Researcher: The target is profilin-1, an actin-binding protein from Caenorhabditis elegans, with this sequence: MSGWNAYIDTMTAAAPSIKRCAIVGAADGSVWARTEADNVFKASEEELKTFVALFNDVTQVPAKGADIEGVHYVVPRTEESLIFGKKENTGFFAVKTKSAVLIAVYEGPNEVAAQVRKAVESMQTYLNNAGY

The starting binder is a nanobody: QVQLQESGGGLVQPGGSLRLSCAASGFTFSTYDMYWVRQAPEKGLEWVSTISYSGSNTYYKDSVKGRFTVSRDNAKNTLYLQMNSLKPEDAAQYYCAKDYDILTGSFGEFAYRGQGTQVTVSS

In silico complex, binder last:
Amino acid sequence: MSGWNAYIDTMTAAAPSIKRCAIVGAADGSVWARTEADNVFKASEEELKTFVALFNDVTQVPAKGADIEGVHYVVPRTEESLIFGKKENTGFFAVKTKSAVLIAVYEGPNEVAAQVRKAVESMQTYLNNAGY
Amino acid sequence: QVQLQESGGGLVQPGGSLRLSCAASGFTFSTYDMYWVRQAPEKGLEWVSTISYSGSNTYYKDSVKGRFTVSRDNAKNTLYLQMNSLKPEDAAQYYCAKDYDILTGSFGEFAYRGQGTQVTVSS
């Protein structure tokens, strides 16, 4: 997993308003890499397993919202491989690749949210093209 | 219409310092993350630094960490790059950008960047 930390560094450099992020296994939510130290991504194994399972049917997610790091988010919209969660001035974007789910928790206005989404989708495309 | 104008480049000796400025207009500067990117002659674009909309988070390419400092003044709609301990490999055209894709090494679809300012490092 040593190479996966480079993708975390790239995500935070690409979208500096990301506060915390992680790459987890799409099947079981196992953590492949995450932000550490002062910005540690803190989600339990049980929470991540539940979270990645949302991608099995994204159409159900807006009705119930989503939980990450013990925080409940309203989910105003989903796409086949993307979940957007919002709470006050914070939010998350999560995207699914062939093998993984990328989760980015950010803080900032809508313009920043759009920049975060672009960075997350660019990484999603990159990982899918690389076979992950 | 989005406008970005870089300034402050010039000729310095190795070990010298320069401070680049980027004046922004035509958009709400304080709500966007911003990027510094450089290009040496006949080379590709190289990401240098990123700063969050509020200025609270900054990131640097490894080769410039400790030497370069990115900052912003949202009241003046201006982005800065303080460059210290300059090396010959830092010589390049420097751009500020509203949009840059680090993974593909390219500006975004609309290429929102300035004209650039030249930094030359020679003895």

Where does it sit?

Modeller: Nothing here comes from an experiment, so the structures and all changes in binding are predictions. Residues are numbered sequentially along each chain, not by an antibody scheme.

The nanobody covers two stretches of the target. Around target Ala13 to Ser17, binder Trp47, Ser52 and Tyr59 provide packing, Tyr35, Thr50 and Asn57 hydrogen-bond to the backbone, and Asp33 hydrogen-bonds to Ser17. Along target Gly108 to Gln115, binder Thr31, Tyr32 and Tyr53 lie against the surface. Further along that second stretch, CDR3 pairs Asp99 with target Lys118, Asp101 with Ser122 and Leu103 with Met123.

Researcher: What happens with Gly105Asp and Ala111Asp, both in CDR3?

Modeller: They are predicted to leave binding about the same. Neither position holds a steady contact with the target before or after, so the new charges seem tolerated but unused. The starting design remains the parent sequence, the one each variant is built on and compared with.

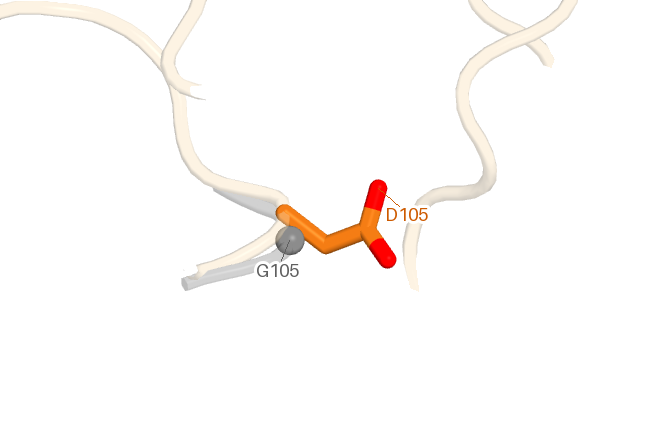
Gly105Asp, with the old residue gray and the new one orange; target residues, blue in these close-ups, are too distant to appear here. Here and below, any dashes link polar atoms that lie close in one sampled model; only those that persist from model to model count as bonds in the text.

Researcher: And Ser106Pro in CDR3, with Ala111Asp?

Modeller: That pair is predicted to diminish binding sharply. Neither original residue steadily touches the target, yet the variant has no reliable placement on it. Since Ala111Asp is tolerated in the previous variant, proline is the likelier cause: its ring restricts the backbone and may distort the loop.

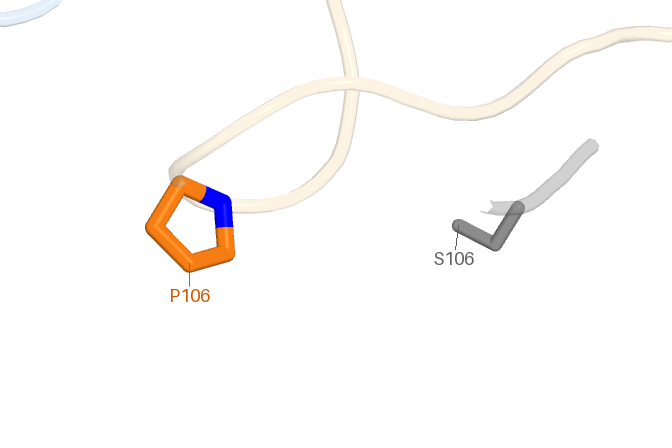
Ser106Pro, with the old binder overlaid on the new pose and no target residue near enough to draw.

Researcher: What about Thr104Pro in the same loop, again with Ala111Asp?

Modeller: This too is predicted to diminish binding greatly, and how the variant would dock is uncertain. Binder Thr104 has no stable contact, but it follows Leu103, which rests on target Thr10, Ser122 and Met123. Proline may disturb the backbone that presents that leucine.

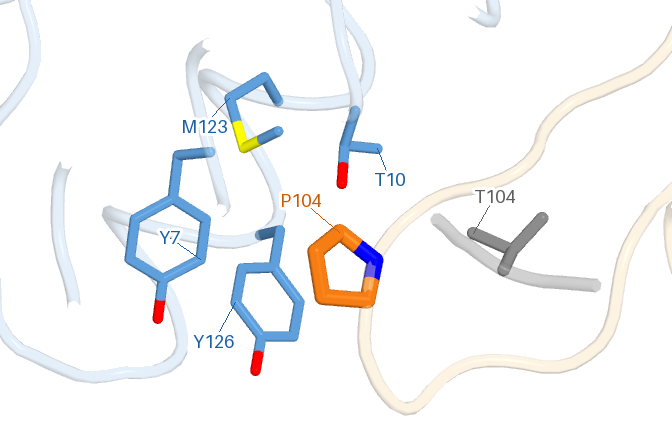
Thr104Pro, with the old binder overlaid on the new pose, near target Tyr7, Thr10, Met123 and Tyr126.

Researcher: How do Tyr32Lys in CDR1 and Tyr59Trp in CDR2 fare?

Modeller: Together they are predicted to diminish binding by a wide margin. In the parent sequence, Tyr32 lies against target Glu111 and Gln115, while Tyr59 covers target Thr12, Ala13 and Pro16. The variant's contacts cannot be trusted. Lysine gives up a flat ring and tryptophan may be too bulky for its spot, but either mutation could be responsible.

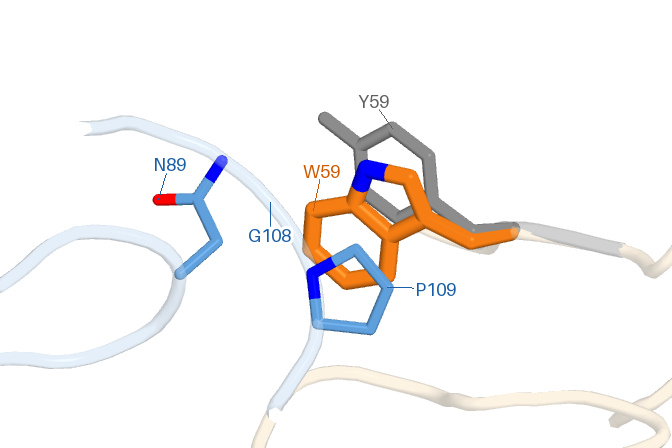
Tyr59Trp, with the old binder overlaid on the new pose, near target Asn89, Gly108 and Pro109.

Researcher: What do Asp99Trp and Ser106Lys do in CDR3?

Modeller: They are predicted to boost binding greatly, and this variant becomes the parent sequence. Binder Asp99 forms a salt bridge with target Lys118, whereas Trp99 spreads across Gln115, Lys118 and Ala119 on the target helix. An exposed salt bridge often contributes little because water competes for both charges, while an indole can cover alanine and the hydrocarbon parts of glutamine and lysine. Binder position 106 has no steady contact either way, so tryptophan is the probable contributor, although the pair does not isolate it.

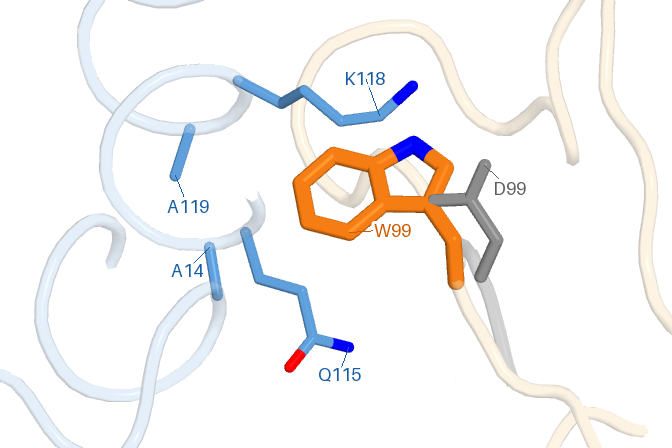
Asp99Trp beside target Ala14, Gln115, Lys118 and Ala119.

Researcher: From there, what about Trp99Ala, Lys106Ser and Ala111Asp?

Modeller: The three are predicted to diminish binding severely, leaving no dependable docking arrangement. Of these binder positions, only 99 engages the target in the parent sequence. Alanine's methyl group cannot span target Gln115, Lys118 and Ala119, so the lost packing is a plausible explanation.

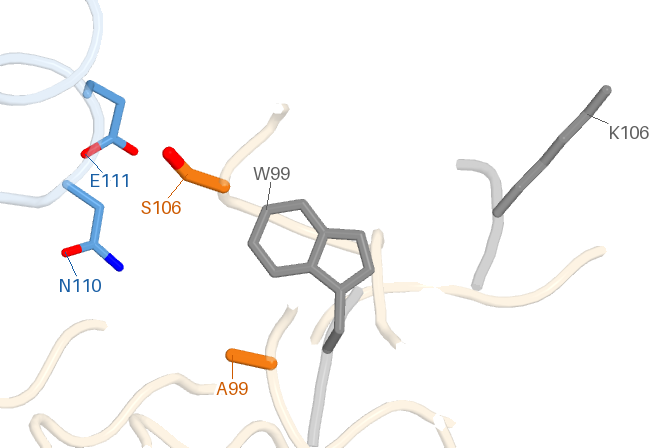
Trp99Ala and Lys106Ser, with the old binder overlaid on the new pose, and target Asn110 and Glu111.

Researcher: And Ser56Asp in CDR2, with Ile102Leu and Lys106Ser in CDR3?

Modeller: This set is predicted to boost binding slightly, and all three mutations carry forward. Binder Leu102 sits on target Ala13 and Ala14 just as isoleucine does, while positions 56 and 106 have no steady partner before or after. Leucine's different branching may suit those small side chains, but the contacts do not identify the cause. With Ser106 restored, the earlier gain appears not to need lysine, which strengthens the case for Trp99.

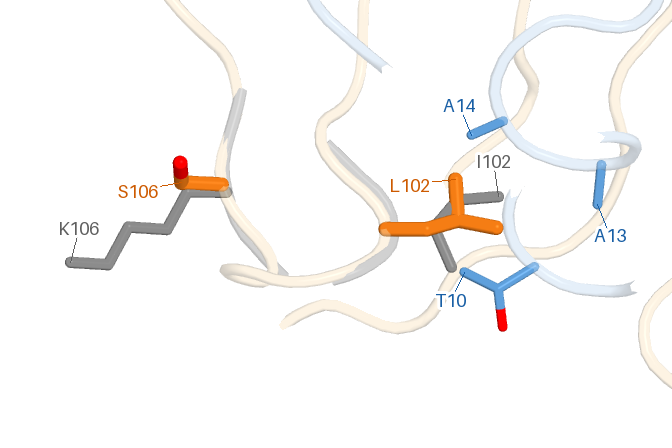
Ile102Leu and Lys106Ser, with target Thr10, Ala13 and Ala14.

Researcher: What comes of Leu103Phe with Ala111Asp?

Modeller: Predicted binding is essentially unchanged, so neither is kept. Phenylalanine meets the same target residues as leucine does in the parent sequence: Thr10, Ser122, Met123 and Tyr126. That patch seems to accept either hydrophobic side chain. Binder Asp111 finds no partner, and added packing of binder Thr50 on target Ala13 and binder Leu102 on target Thr10 brings no evident benefit.

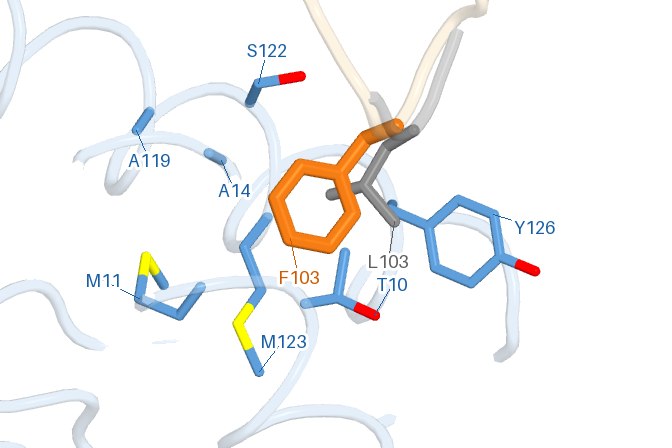
Leu103Phe among target residues including Thr10, Ser122, Met123 and Tyr126.

Researcher: How about Ser54Thr in CDR2 and Tyr112Ser in CDR3?

Modeller: They make no appreciable difference to predicted binding, and the parent sequence stands. Binder position 54 has no lasting contact with either side chain. Binder Tyr112 only grazes target Lys118, and serine loses that touch, apparently at little cost.

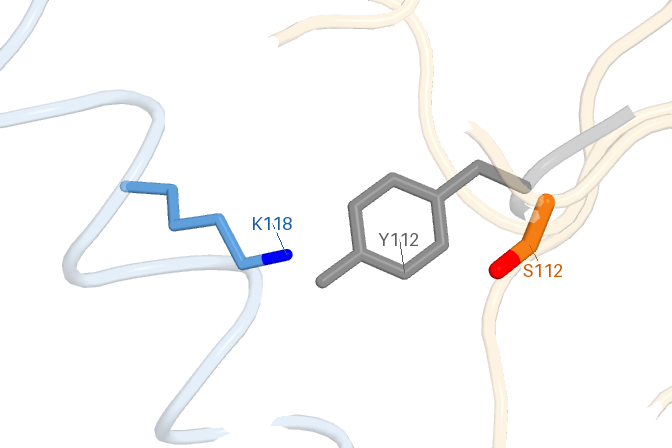
Tyr112Ser near target Lys118.

Researcher: And if Ser54Thr is paired with Ala111Asp?

Modeller: Binding is again predicted to hold level, and the pair is not adopted. Here binder Asp111 does form a salt bridge with target Lys118, where alanine has no contact. Binder Thr50 also gains packing on target Ala13, while Thr54 stays unengaged. A new charge pair need not pay off, perhaps because both partners must shed water to form it.

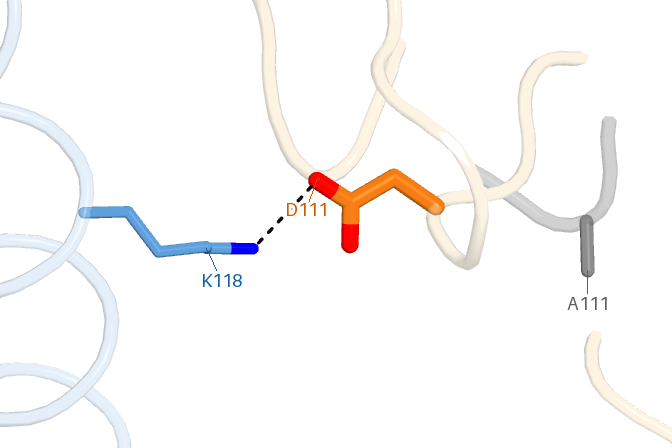
Ala111Asp near target Lys118, with the old binder overlaid on the new pose.

Researcher: What about combining Thr28Ser in CDR1 with Ser54Thr, Ala111Asp and Tyr112Ser?

Modeller: The combination is predicted to boost binding slightly, and it becomes the parent sequence. None of the four new residues keeps a steady hold on the target. The glancing contact of binder Tyr112 with target Lys118 is gone, and Asp111 shows no salt bridge this time. The contacts do not explain this small gain.

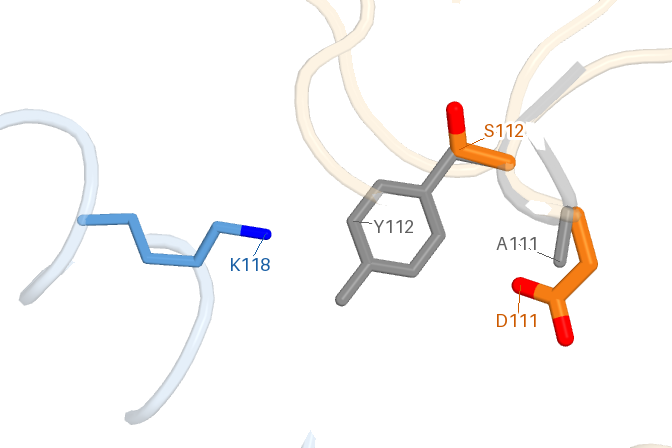
Tyr112Ser and Ala111Asp near target Lys118.

Researcher: What is the effect of Ser28Thr, Asp56Ser and, in CDR3, Asp101Leu?

Modeller: They are predicted to diminish binding markedly. The first two restore starting residues at positions without steady contacts. Binder Asp101, however, hydrogen-bonds to target Ser122, and leucine puts no contact in its place. Elsewhere, binder Asp33 loses its bond to the target Ser17 backbone, binder Asn57 its packing on Pro16, and binder Trp99 its packing on Ala119. New packing of Asp33 on target Gln115 and Trp99 on target Ala114 apparently fails to compensate.

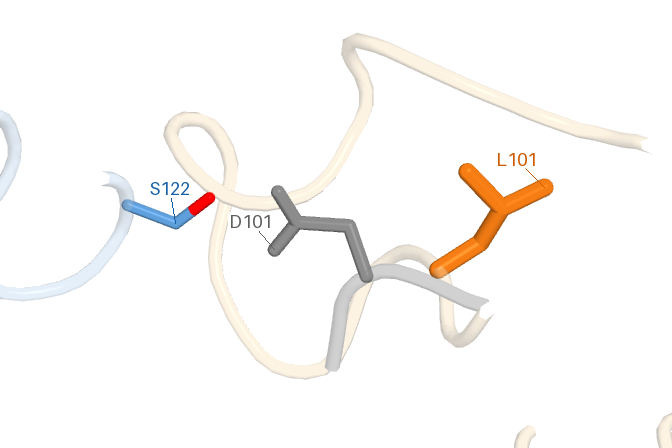
Asp101Leu near target Ser122.

Researcher: And Asp101Phe alone?

Modeller: That single mutation is predicted to diminish binding greatly. The hydrogen bond to target Ser122 disappears, and the ring finds no stable contact. Binder Asp33 and Asn57 suffer the same losses as before, and Tyr32 comes off target Gln115. Binder Tyr35 and Tyr100 gain packing on target Ala14, and Leu102 on target Ala119, without rescuing it. This isolates position 101 and suggests that its small polar side chain helps seat the wider interface.

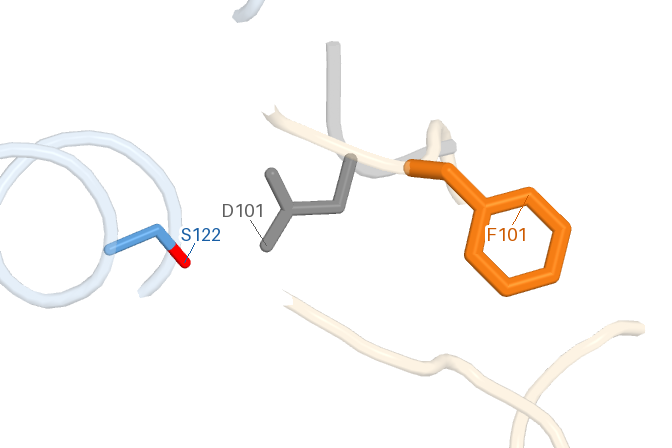
Asp101Phe near target Ser122.

Researcher: What does Ser28Thr do by itself?

Modeller: Predicted binding hardly moves, so the parent sequence keeps serine. Neither residue makes steady contact with the target. Binder position 28 is therefore unlikely to account for either the gain from the four-mutation set or the loss in the Asp101Leu variant.

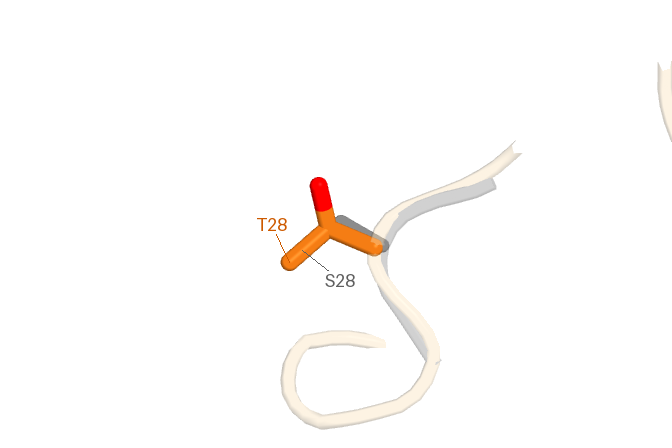
Ser28Thr, with no target residue near enough to draw.

Researcher: How about Asp33Tyr in CDR1, Tyr53Gln in CDR2 and Trp99Gln in CDR3?

Modeller: These are predicted to diminish binding steeply, and the variant cannot be placed with confidence. In the parent sequence, Asp33 touches target Pro16, hydrogen-bonds to the side chain and backbone of Ser17, and bonds through its own backbone to Gln115. Tyrosine probably fits that network poorly. The glutamines replace two aromatic surfaces, Tyr53 on target Gly108, Pro109 and Val112, and Trp99 on target Gln115, Lys118 and Ala119. Their separate shares of the loss are unknown.

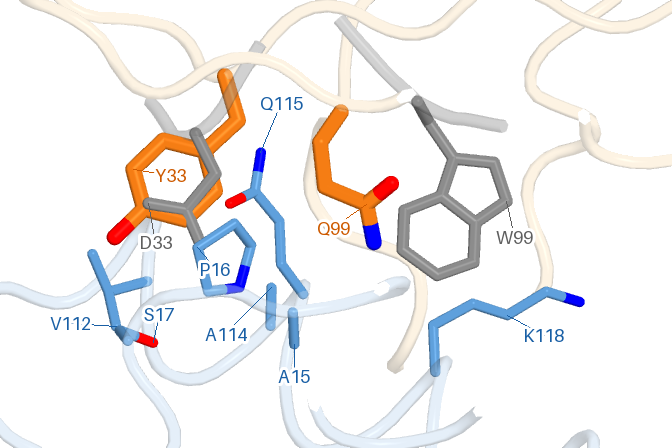
Asp33Tyr and Trp99Gln, with target residues including Pro16, Ser17, Gln115 and Lys118.

Researcher: Which design comes out best overall?

Modeller: The one carrying Thr28Ser, Ser54Thr, Ser56Asp, Asp99Trp, Ile102Leu, Ala111Asp and Tyr112Ser. Together these are predicted to boost binding greatly over the start, and the interface is modelled with confidence.

Its sequence is: QVQLQESGGGLVQPGGSLRLSCAASGFSFSTYDMYWVRQAPEKGLEWVSTISYTGDNTYYKDSVKGRFTVSRDNAKNTLYLQMNSLKPEDAAQYYCAKWYDLLTGSFGEFDSRGQGTQVTVSS

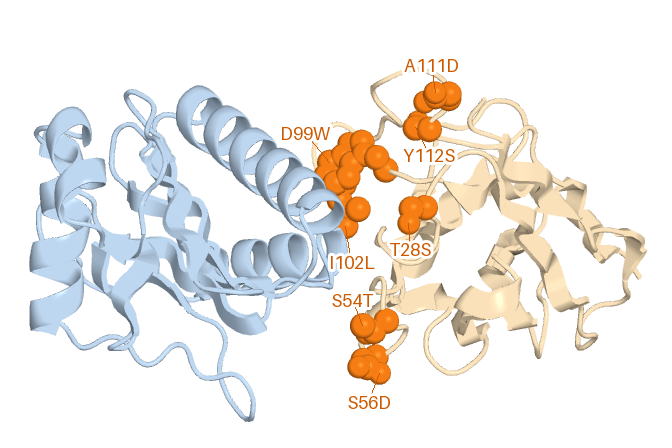
The whole final complex, with the target pale blue, the binder pale orange and side chains that differ from the start as orange spheres.

Researcher: So what does this target want from a binder?

Modeller: The predictions favor a CDR3 with a large aromatic at 99, here tryptophan, across target Gln115, Lys118 and Ala119, and aspartate at 101 to hydrogen-bond with target Ser122. They also favor keeping an aliphatic residue at 102 against target Ala13 and Ala14, and leucine or phenylalanine at 103 against target Met123 and Tyr126. Outside that loop, they support retaining binder Asp33 for its hydrogen bonds and the tyrosines at 32, 53 and 59 for packing, although that evidence comes only from combined mutations.

They argue against bulky hydrophobic residues at binder position 101, prolines at 104 or 106, and giving up the ring at 99. The mutations tried at 28, 54, 56, 111 and 112 seem to matter little, and target Lys118 appears better used as a surface to pack against than as a charge to pair with.